Designing a minibinder for a Pseudomonas YfbU family protein

Target sequence: MEFSKQQKLIITLLTDIHSALGIKNSVDPLLVQRLVNSDRGWALEWAYPGIFESAEETPEHVKFVADVLEMWEYLEEAVEALDENGRARLAQLSPHFGKNVVFQGFDGNNETELMATARILVNDLGRWSRFDGRDFNSHFPSEDGYRRMLEKYGEFEDHSHELSVDEIAEVLNERVHPANR

Starting binder: MTKKEALETADIFLLIIAFAGKGYPTKESFKLVRKIRYKLKTGEITEENFMEIFKESIETLKDIREKQLKQ

Predicted structure:
């Protein structure tokens, strides 16, 4: 959801007045102002469900980042639960990725909107708090690798069933393009 | 400002007012929101009188803060 220049001006004035008045126990007026001025109305709907009577659909890139965060939260937790034998097997099955299963974010140069979306979801909206305090800048293009990982992850998603070490390795290995395997 | 833009802007004003002094919306604040949304949907709010909603929003915030200072 985007806002006109007139909307941005009036909302900035109201939120500035709210801040200057020093009202306690309220919305975060600076958050509201930033999201409006950056044309991220989707994040207002996520922060305050039902704010807009005719809310637009969540943008596809936001759904994608949310799915990436959910997948990586699971992967990190699953690897943390492994014993020494499980970790050794994971490192053997995924030599490039299995030794350090950590969400690295998106490329700050070529994937700036994806990186910004992750920062908003985690830092501003308090979602996927495992990732609090991280940089979210992977310093290399990550979108295509994460989309392949999500596709493989979706093949194994079986409700309350936990992924095996072998299945975790298959998901991690999708980071390498099939043509380069 | 289009009617759609005015409704969206009013939704944000009403959010700010509904949360002010409480940190969450109450049944009373939802009643106010529904009343104003009904007036906007029925075309009772024009571009000319939208600024009156803005002025009322400011006065409401001032009143809330005055009440907080008396606590």
């Amino acid at each position: 959801m985007e806002f006109s220049k007139q909307q941005k001006l009036i909302i900035t004035l109201l939120t500035d007045i709210h801040s200057a008045l020093g009202i306690k126990n309220s919305v975060d007026p600076l958050l509201v102002q930033r999201l409006v001025n950056s044309d991220r109305g989707w994040a207002l709907e996520w922060a305050y469900p039902g704010i807009f009577e005719s809310a637009e659909e969540t943008p596809e890139h936001v759904k994608f980042v949310a799915d990436v965060l959910e997948m990586w939260e699971y992967l990190e937790e699953a690897v943390e639960a492994l014993d020494e034998n499980g970790r050794a097997r994971l490192a053997q099955l995924s030599p490039h990725f299995g030794k350090n299963v950590v969400f690295q974010g998106f490329d700050g140069n070529n994937e700036t909107e994806l990186m910004a979306t992750a920062r908003i979801l985690v830092n501003d909206l308090g979602r996927w708090s495992r990732f609090d305090g991280r940089d979210f800048n992977s310093h290399f293009p990550s979108e295509d690798g994460y989309r392949r990982m999500l596709e493989k992850y979706g093949e194994f998603e079986d409700h309350s069933h936990e992924l095996s070490v072998d299945e975790i390795a298959e998901v991690l290995n999708e980071r390498v393009h099939p043509a380069n395997r | 400002m289009t009617k759609k833009e005015a409704l969206e802007t009013a939704d944000i004003f009403l959010l700010i007012i509904a949360f002010a002094g409480k940190g969450y919306p109450t049944k009373e604040s939802f009643k106010l929101v529904r009343k104003i949304r009904y007036k906007l949907k029925t075309g009772e709010i024009t571009e000319e009188n939208f600024m009156e909603i803005f002025k009322e929003s400011i006065e409401t915030l001032k009143d809330i803060r005055e009440k907080q200072l008396k606590q």

All structures and binding changes here are computed predictions, not experimental observations.

Is the binder variant E8Q/Y38K a predicted gain, a loss, or neutral for binding?

Result: A predicted gain over the starting design, so it becomes the baseline. In the binder's first helix, Q8 keeps the hydrogen bond that E8 makes to target Q7 and also rests against target M1. Position 38, in the second helix, has no lasting target contact either way. Swapping a charge for a neutral amide may suit this site, but the mutations are not tested separately.

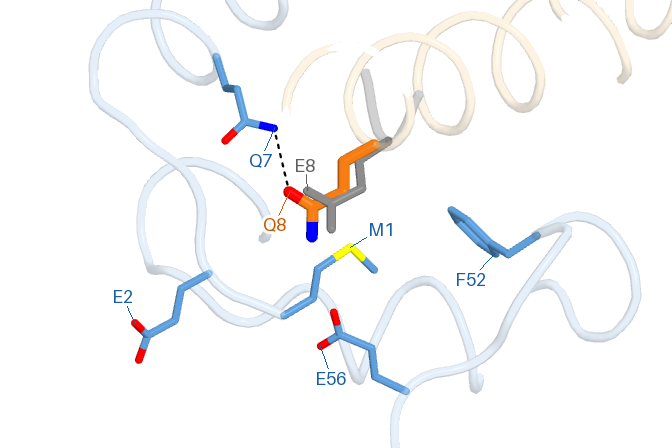
E8Q near target M1, Q7 and F52, with the old side chain gray, the new one orange and target residues blue. Throughout, dashed lines are the polar contacts of just the one model drawn; the text follows the consensus of the predictions, so the two can differ.

Does G23A/P25E reduce the binder's predicted hold on the target?

Result: No, the modelled hold becomes firmer, and both mutations join the baseline. At the end of the first helix, G23's backbone hydrogen bond to target N25 gives way to a faint contact from A23, and binder G21 and K22 lose their bonds to N25 too. In the following loop, E25 gives up proline's contact with target I51. Gains elsewhere may compensate: binder M1 reaches target I10, and binder D11 bonds to the backbone of target E53.

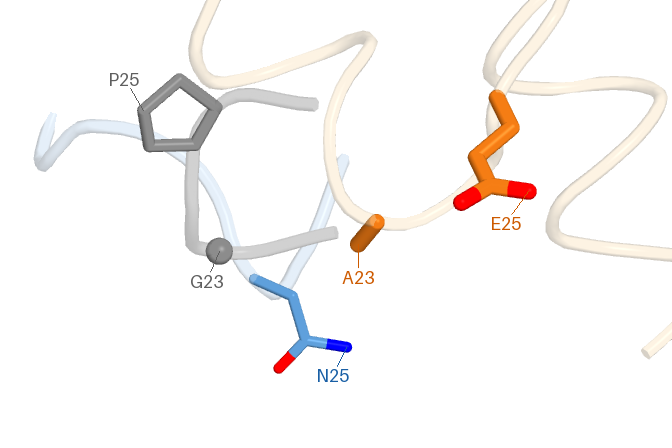
G23A and P25E with target N25, the old binder overlaid on the new model.

Does E5S/D11T show enhanced predicted affinity over the baseline?

Result: No, predicted affinity is greatly diminished, and no reliable complex emerges. In the baseline's first helix, E5 lies against target Q7, while D11 meets target F52 and bonds to the backbone of E53 and S54. Disturbing either site could be responsible.

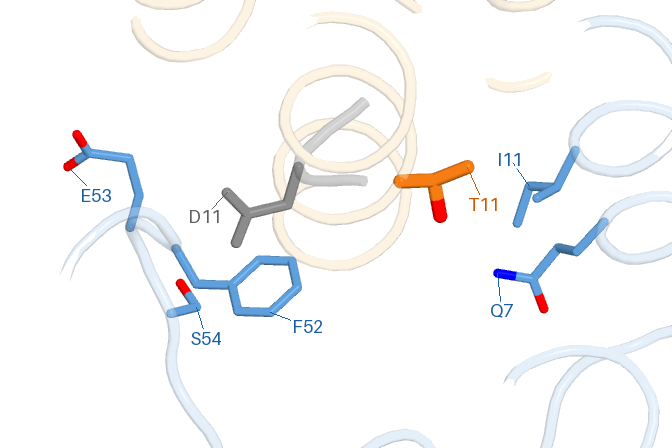
D11T near target F52, E53 and S54, with the variant overlaid on the earlier design.

Is Y24W/K62D expected to hold the target as well as the baseline does?

Result: No, it is predicted to hold far less well, and its placement is uncertain. The binder's loop residue Y24 normally hydrogen-bonds to the backbone of target K24, while K62, in the third helix, only grazes target L21. The bulkier tryptophan may fit poorly, though the charge reversal could also matter.

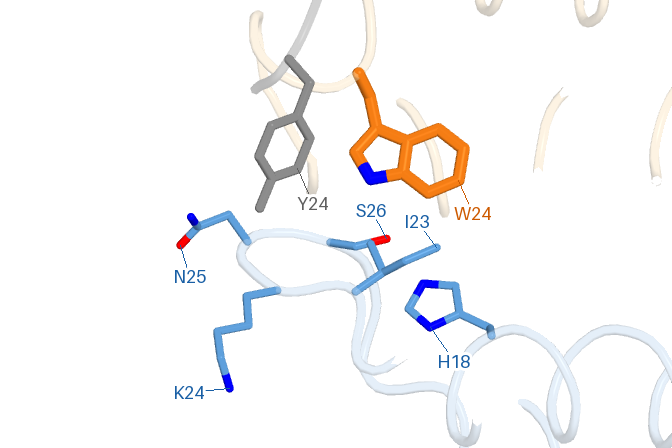
Y24W near target I23, K24 and N25, with the variant overlaid on the earlier design.

Does Q8E/K62I make the modelled association less stable?

Result: Yes, far less stable in the prediction, with no dependable bound structure. The baseline's Q8 contacts target M1, F3 and Q7, whereas K62 contributes little direct contact. Restoring glutamate may undo a useful change, although the starting design shows that E8 can bond to Q7.

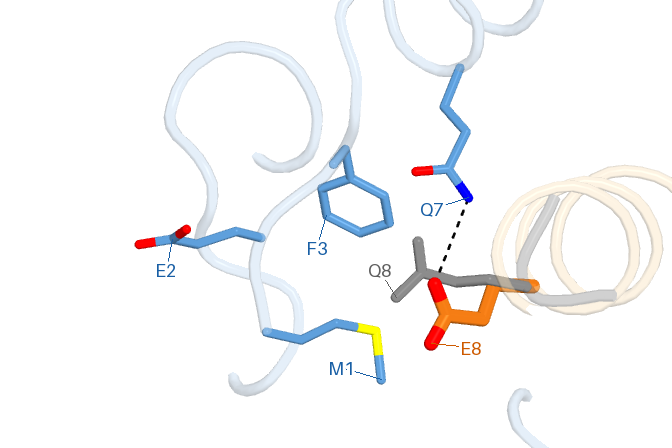
Q8E near target M1, E2, F3 and Q7.

How does T9Y/L40R affect predicted affinity?

Result: Predicted affinity decreases sharply. In the first helix, T9 bonds to target Q7 and touches I11; Y9 instead bonds to the backbone of Q6 and Q7 and lies against I10. Binder M1 loses its contacts with target Q6 and I10, perhaps displaced by the ring. In the second helix, R40 adds a salt bridge to target E53 and a hydrogen bond to S54, yet these do not rescue the variant.

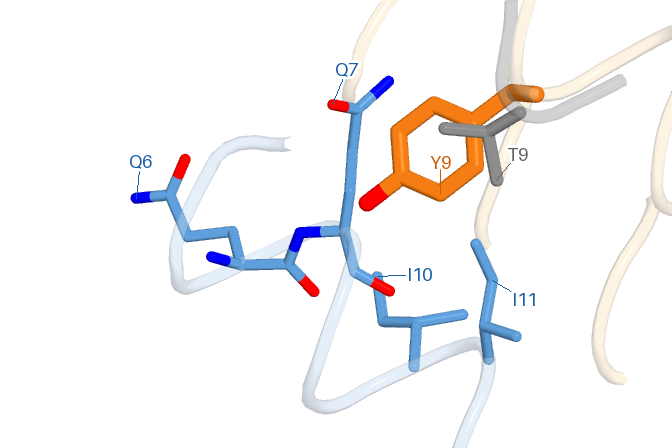
T9Y near target Q6, Q7, I10 and I11.

Would you label Y24T/L40Y a predicted gain, a loss, or neutral?

Result: A large predicted loss. The short T24 loses tyrosine's bond to the backbone of target K24, and Y40 only brushes target E53, which leucine rests against. Binder D11 also loses contacts with target E53 and S54. A new salt bridge between binder K4 and target E56 apparently cannot make up for this.

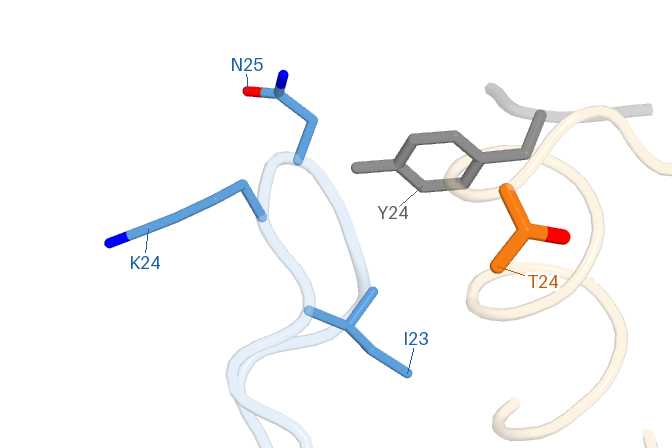
Y24T near target I23, K24 and N25.

Does F13G/F19L weaken the predicted hold?

Result: Yes, the modelled hold is greatly reduced, and the binder has no trustworthy placement. In the first helix, F13 covers target I10, I11 and L14, and F19 meets S26, V27, Y48 and I51. Glycine removes a large hydrophobic side chain and tends to destabilize helices, making F13G the likelier cause, though it is not isolated.

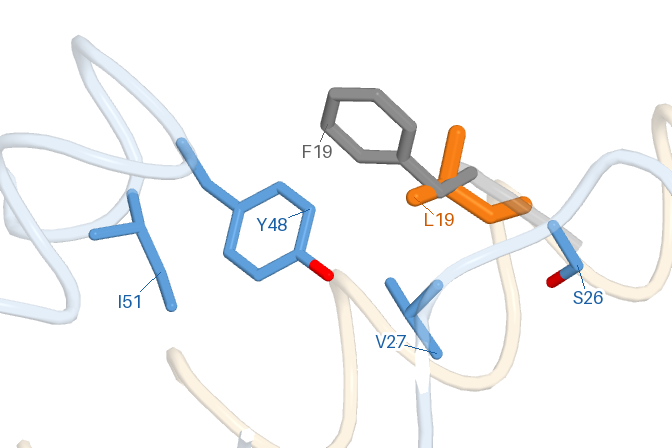
F19L near target S26, V27, Y48 and I51.

Is L14A/Q68E predicted to bind more tightly than the baseline?

Result: No, predicted affinity falls steeply, without a credible complex. Binder L14, in the first helix, only skims target I51 and E53, but may support the binder's own fold. Q68, in the third helix, bonds to the backbone of target G22 and K24. Glutamate cannot donate hydrogen bonds as glutamine's amide does, which may spoil that fit.

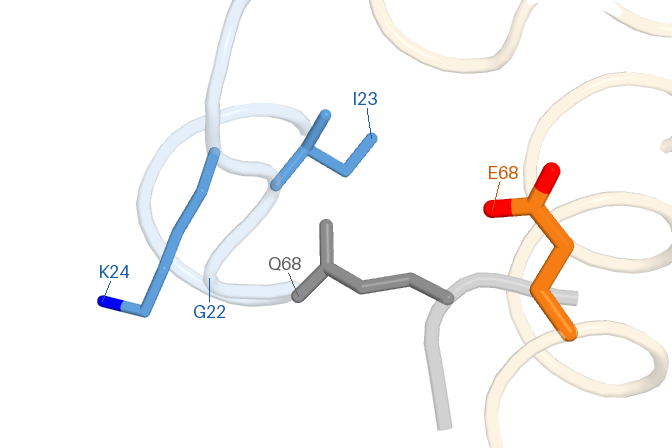
Q68E near target G22, I23 and K24, with the variant overlaid on the earlier design.

Does F19M/R65K still hold the target as well in the model?

Result: Yes, the predicted hold is even better, and this becomes the baseline. M19 keeps target S26 and V27 but gives up Y48 and I51. In the third helix, K65 keeps arginine's contact and backbone bond with target L21 but loses the bond to G22. Binder I16 now reaches target V27, and binder E5 bonds to target S4. The flexible methionine may let the helix settle differently, but the contacts do not clearly explain the gain.

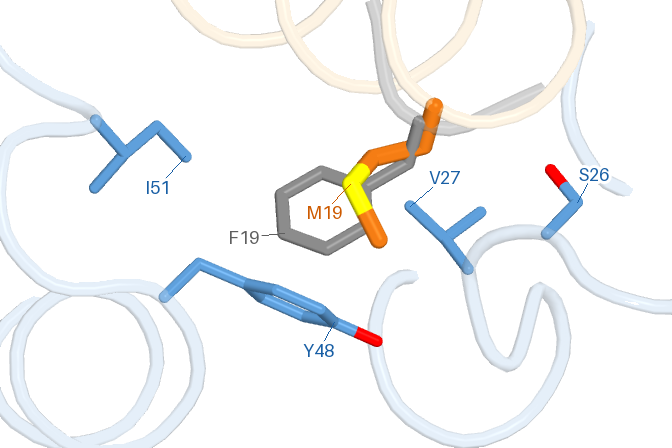
F19M near target S26, V27, Y48 and I51.

Is M19V/Y24H expected to destabilize the association?

Result: No, predicted stability is about the same, and the baseline stays. V19 touches target S26 and V27 as methionine does, so a smaller hydrophobic side chain appears adequate. H24 bonds to the backbone of target K24, replacing the bond that Y24 makes to N25 in this baseline.

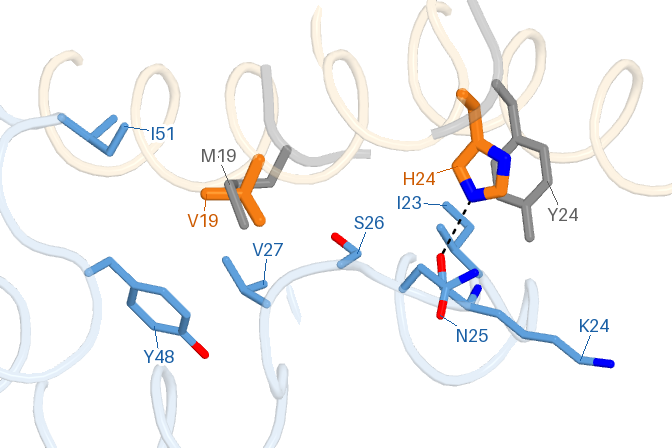
M19V and Y24H near target K24, N25, S26 and V27.

What is the computed effect of E5L/A23L on affinity?

Result: Computed affinity decreases greatly, and the bound arrangement is unresolved. Leucine cannot reproduce the side-chain hydrogen bonding available to E5, which sits by target S4 and Q7. A23 lies against target N25, where leucine may be too large.

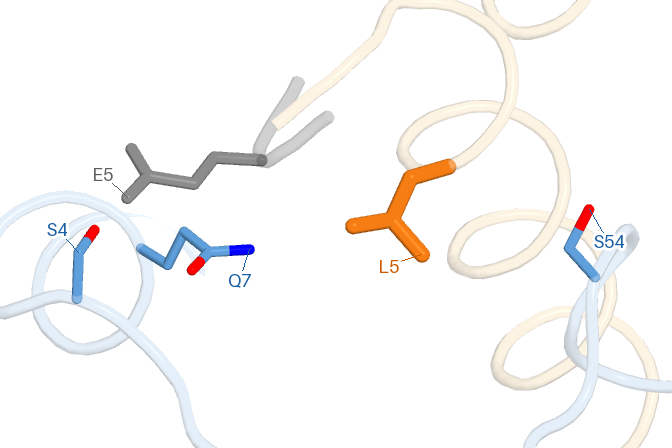
E5L near target S4, Q7 and S54, with the variant overlaid on the earlier design.

Is D11S/F50Y a gain, a loss, or neutral for predicted binding?

Result: Neutral in the prediction, so neither mutation is kept. S11 removes a negative charge close to target E53, keeps contact with F52, and bonds to the backbone of I51 instead of E53. In the third helix, Y50 rests on target I10 as phenylalanine does. Relief from repulsion may be offset elsewhere, as binder M1 leaves target I10 and binder T9 leaves target I11.

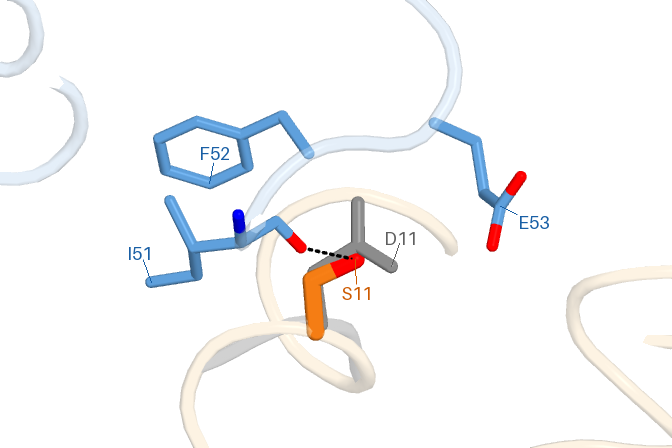
D11S near target I51, F52 and E53.

Does Q8E/K65Y loosen the modelled hold?

Result: Yes, the predicted hold is much reduced, with no reliable complex. In the baseline, Q8 bonds to target Q7, and K65 to the backbone of target L21. A rigid ring may be a poor substitute for lysine's flexible chain. Both variants that restore E8 fare badly, casting suspicion on that charge, though each carries another mutation.

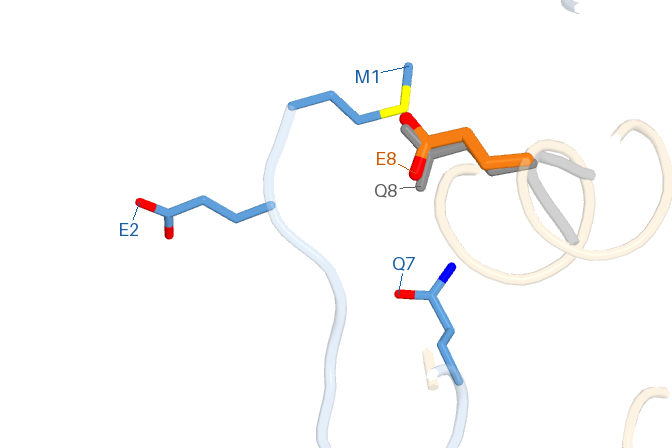
Q8E near target M1, E2 and Q7.

Does D11T/A23L enhance predicted affinity?

Result: No, predicted affinity is far lower, and the binder's position is uncertain. The mutations alter D11's site beside target F52 and E53, and A23's against target N25. Since serine is tolerated at 11, threonine's branching may be the trouble rather than the lost charge, but A23L could also account for the outcome.

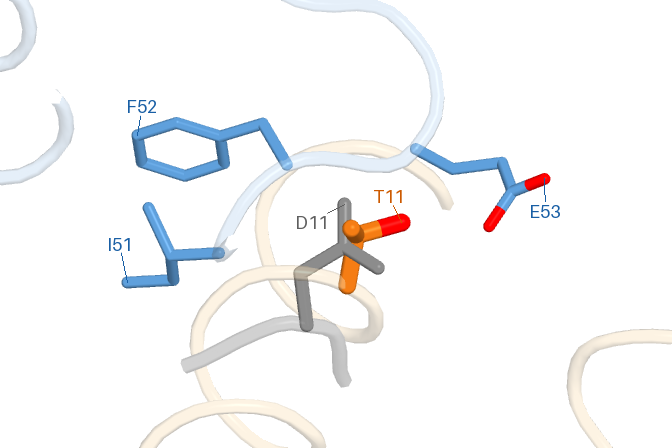
D11T near target I51, F52 and E53, with the variant overlaid on the earlier design.

Is Q8N/A23L predicted to hold on as well as the baseline?

Result: No, the modelled hold is far weaker, and no convincing complex forms. Asparagine keeps Q8's amide but may be too short to reach target Q7. Every variant with A23L fares badly, which suggests crowding near target N25, although it is never tested alone.

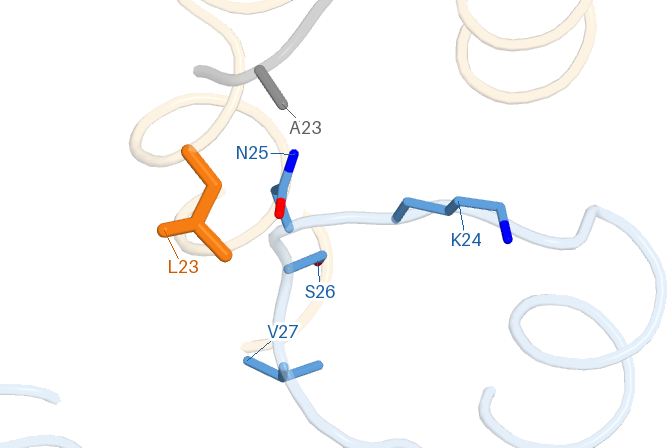
A23L near target K24, N25, S26 and V27.

The best design carries E8Q, G23A, P25E and Y38K together with F19M and R65K. It is predicted to bind far better than the starting design, and its interface is modelled with confidence.

Final binder: MTKKEALQTADIFLLIIAMAGKAYETKESFKLVRKIRKKLKTGEITEENFMEIFKESIETLKDIKEKQLKQ

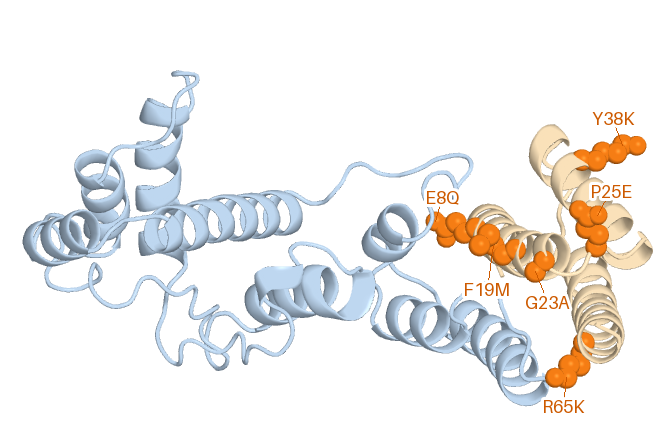
The final complex, with the target pale blue, the binder pale orange and side chains that differ from the start as orange spheres.

The predictions favor a hydrophobic face built from the binder's first and third helices. Binder I12, F13, L15 and I16 cover target F3, I10, I11, L14, V27, Y48, I51 and F52. Binder F50, F54, I58, L61 and I64 follow the target from I10 to I23. Most of these positions are never mutated, so their importance is inferred from contacts. Position 19 accepts methionine or valine against target S26 and V27.

Around that face, the predictions favor polar side chains of the right reach: binder E5, Q8 and T9 near target Q7, aspartate or serine at 11, and tyrosine or histidine at 24. Binder K65 and Q68 supply hydrogen bonds to the backbone of target L21, G22 and K24. Position 23 appears to need a small residue such as alanine.

The predictions argue against leucine at 23, glycine at 13, threonine at 11, tyrosine at 9 or 65, and a new negative charge at 8 or 68, though all these warnings come from paired mutations. An added salt bridge is not enough to raise predicted affinity when existing contacts are lost along with it.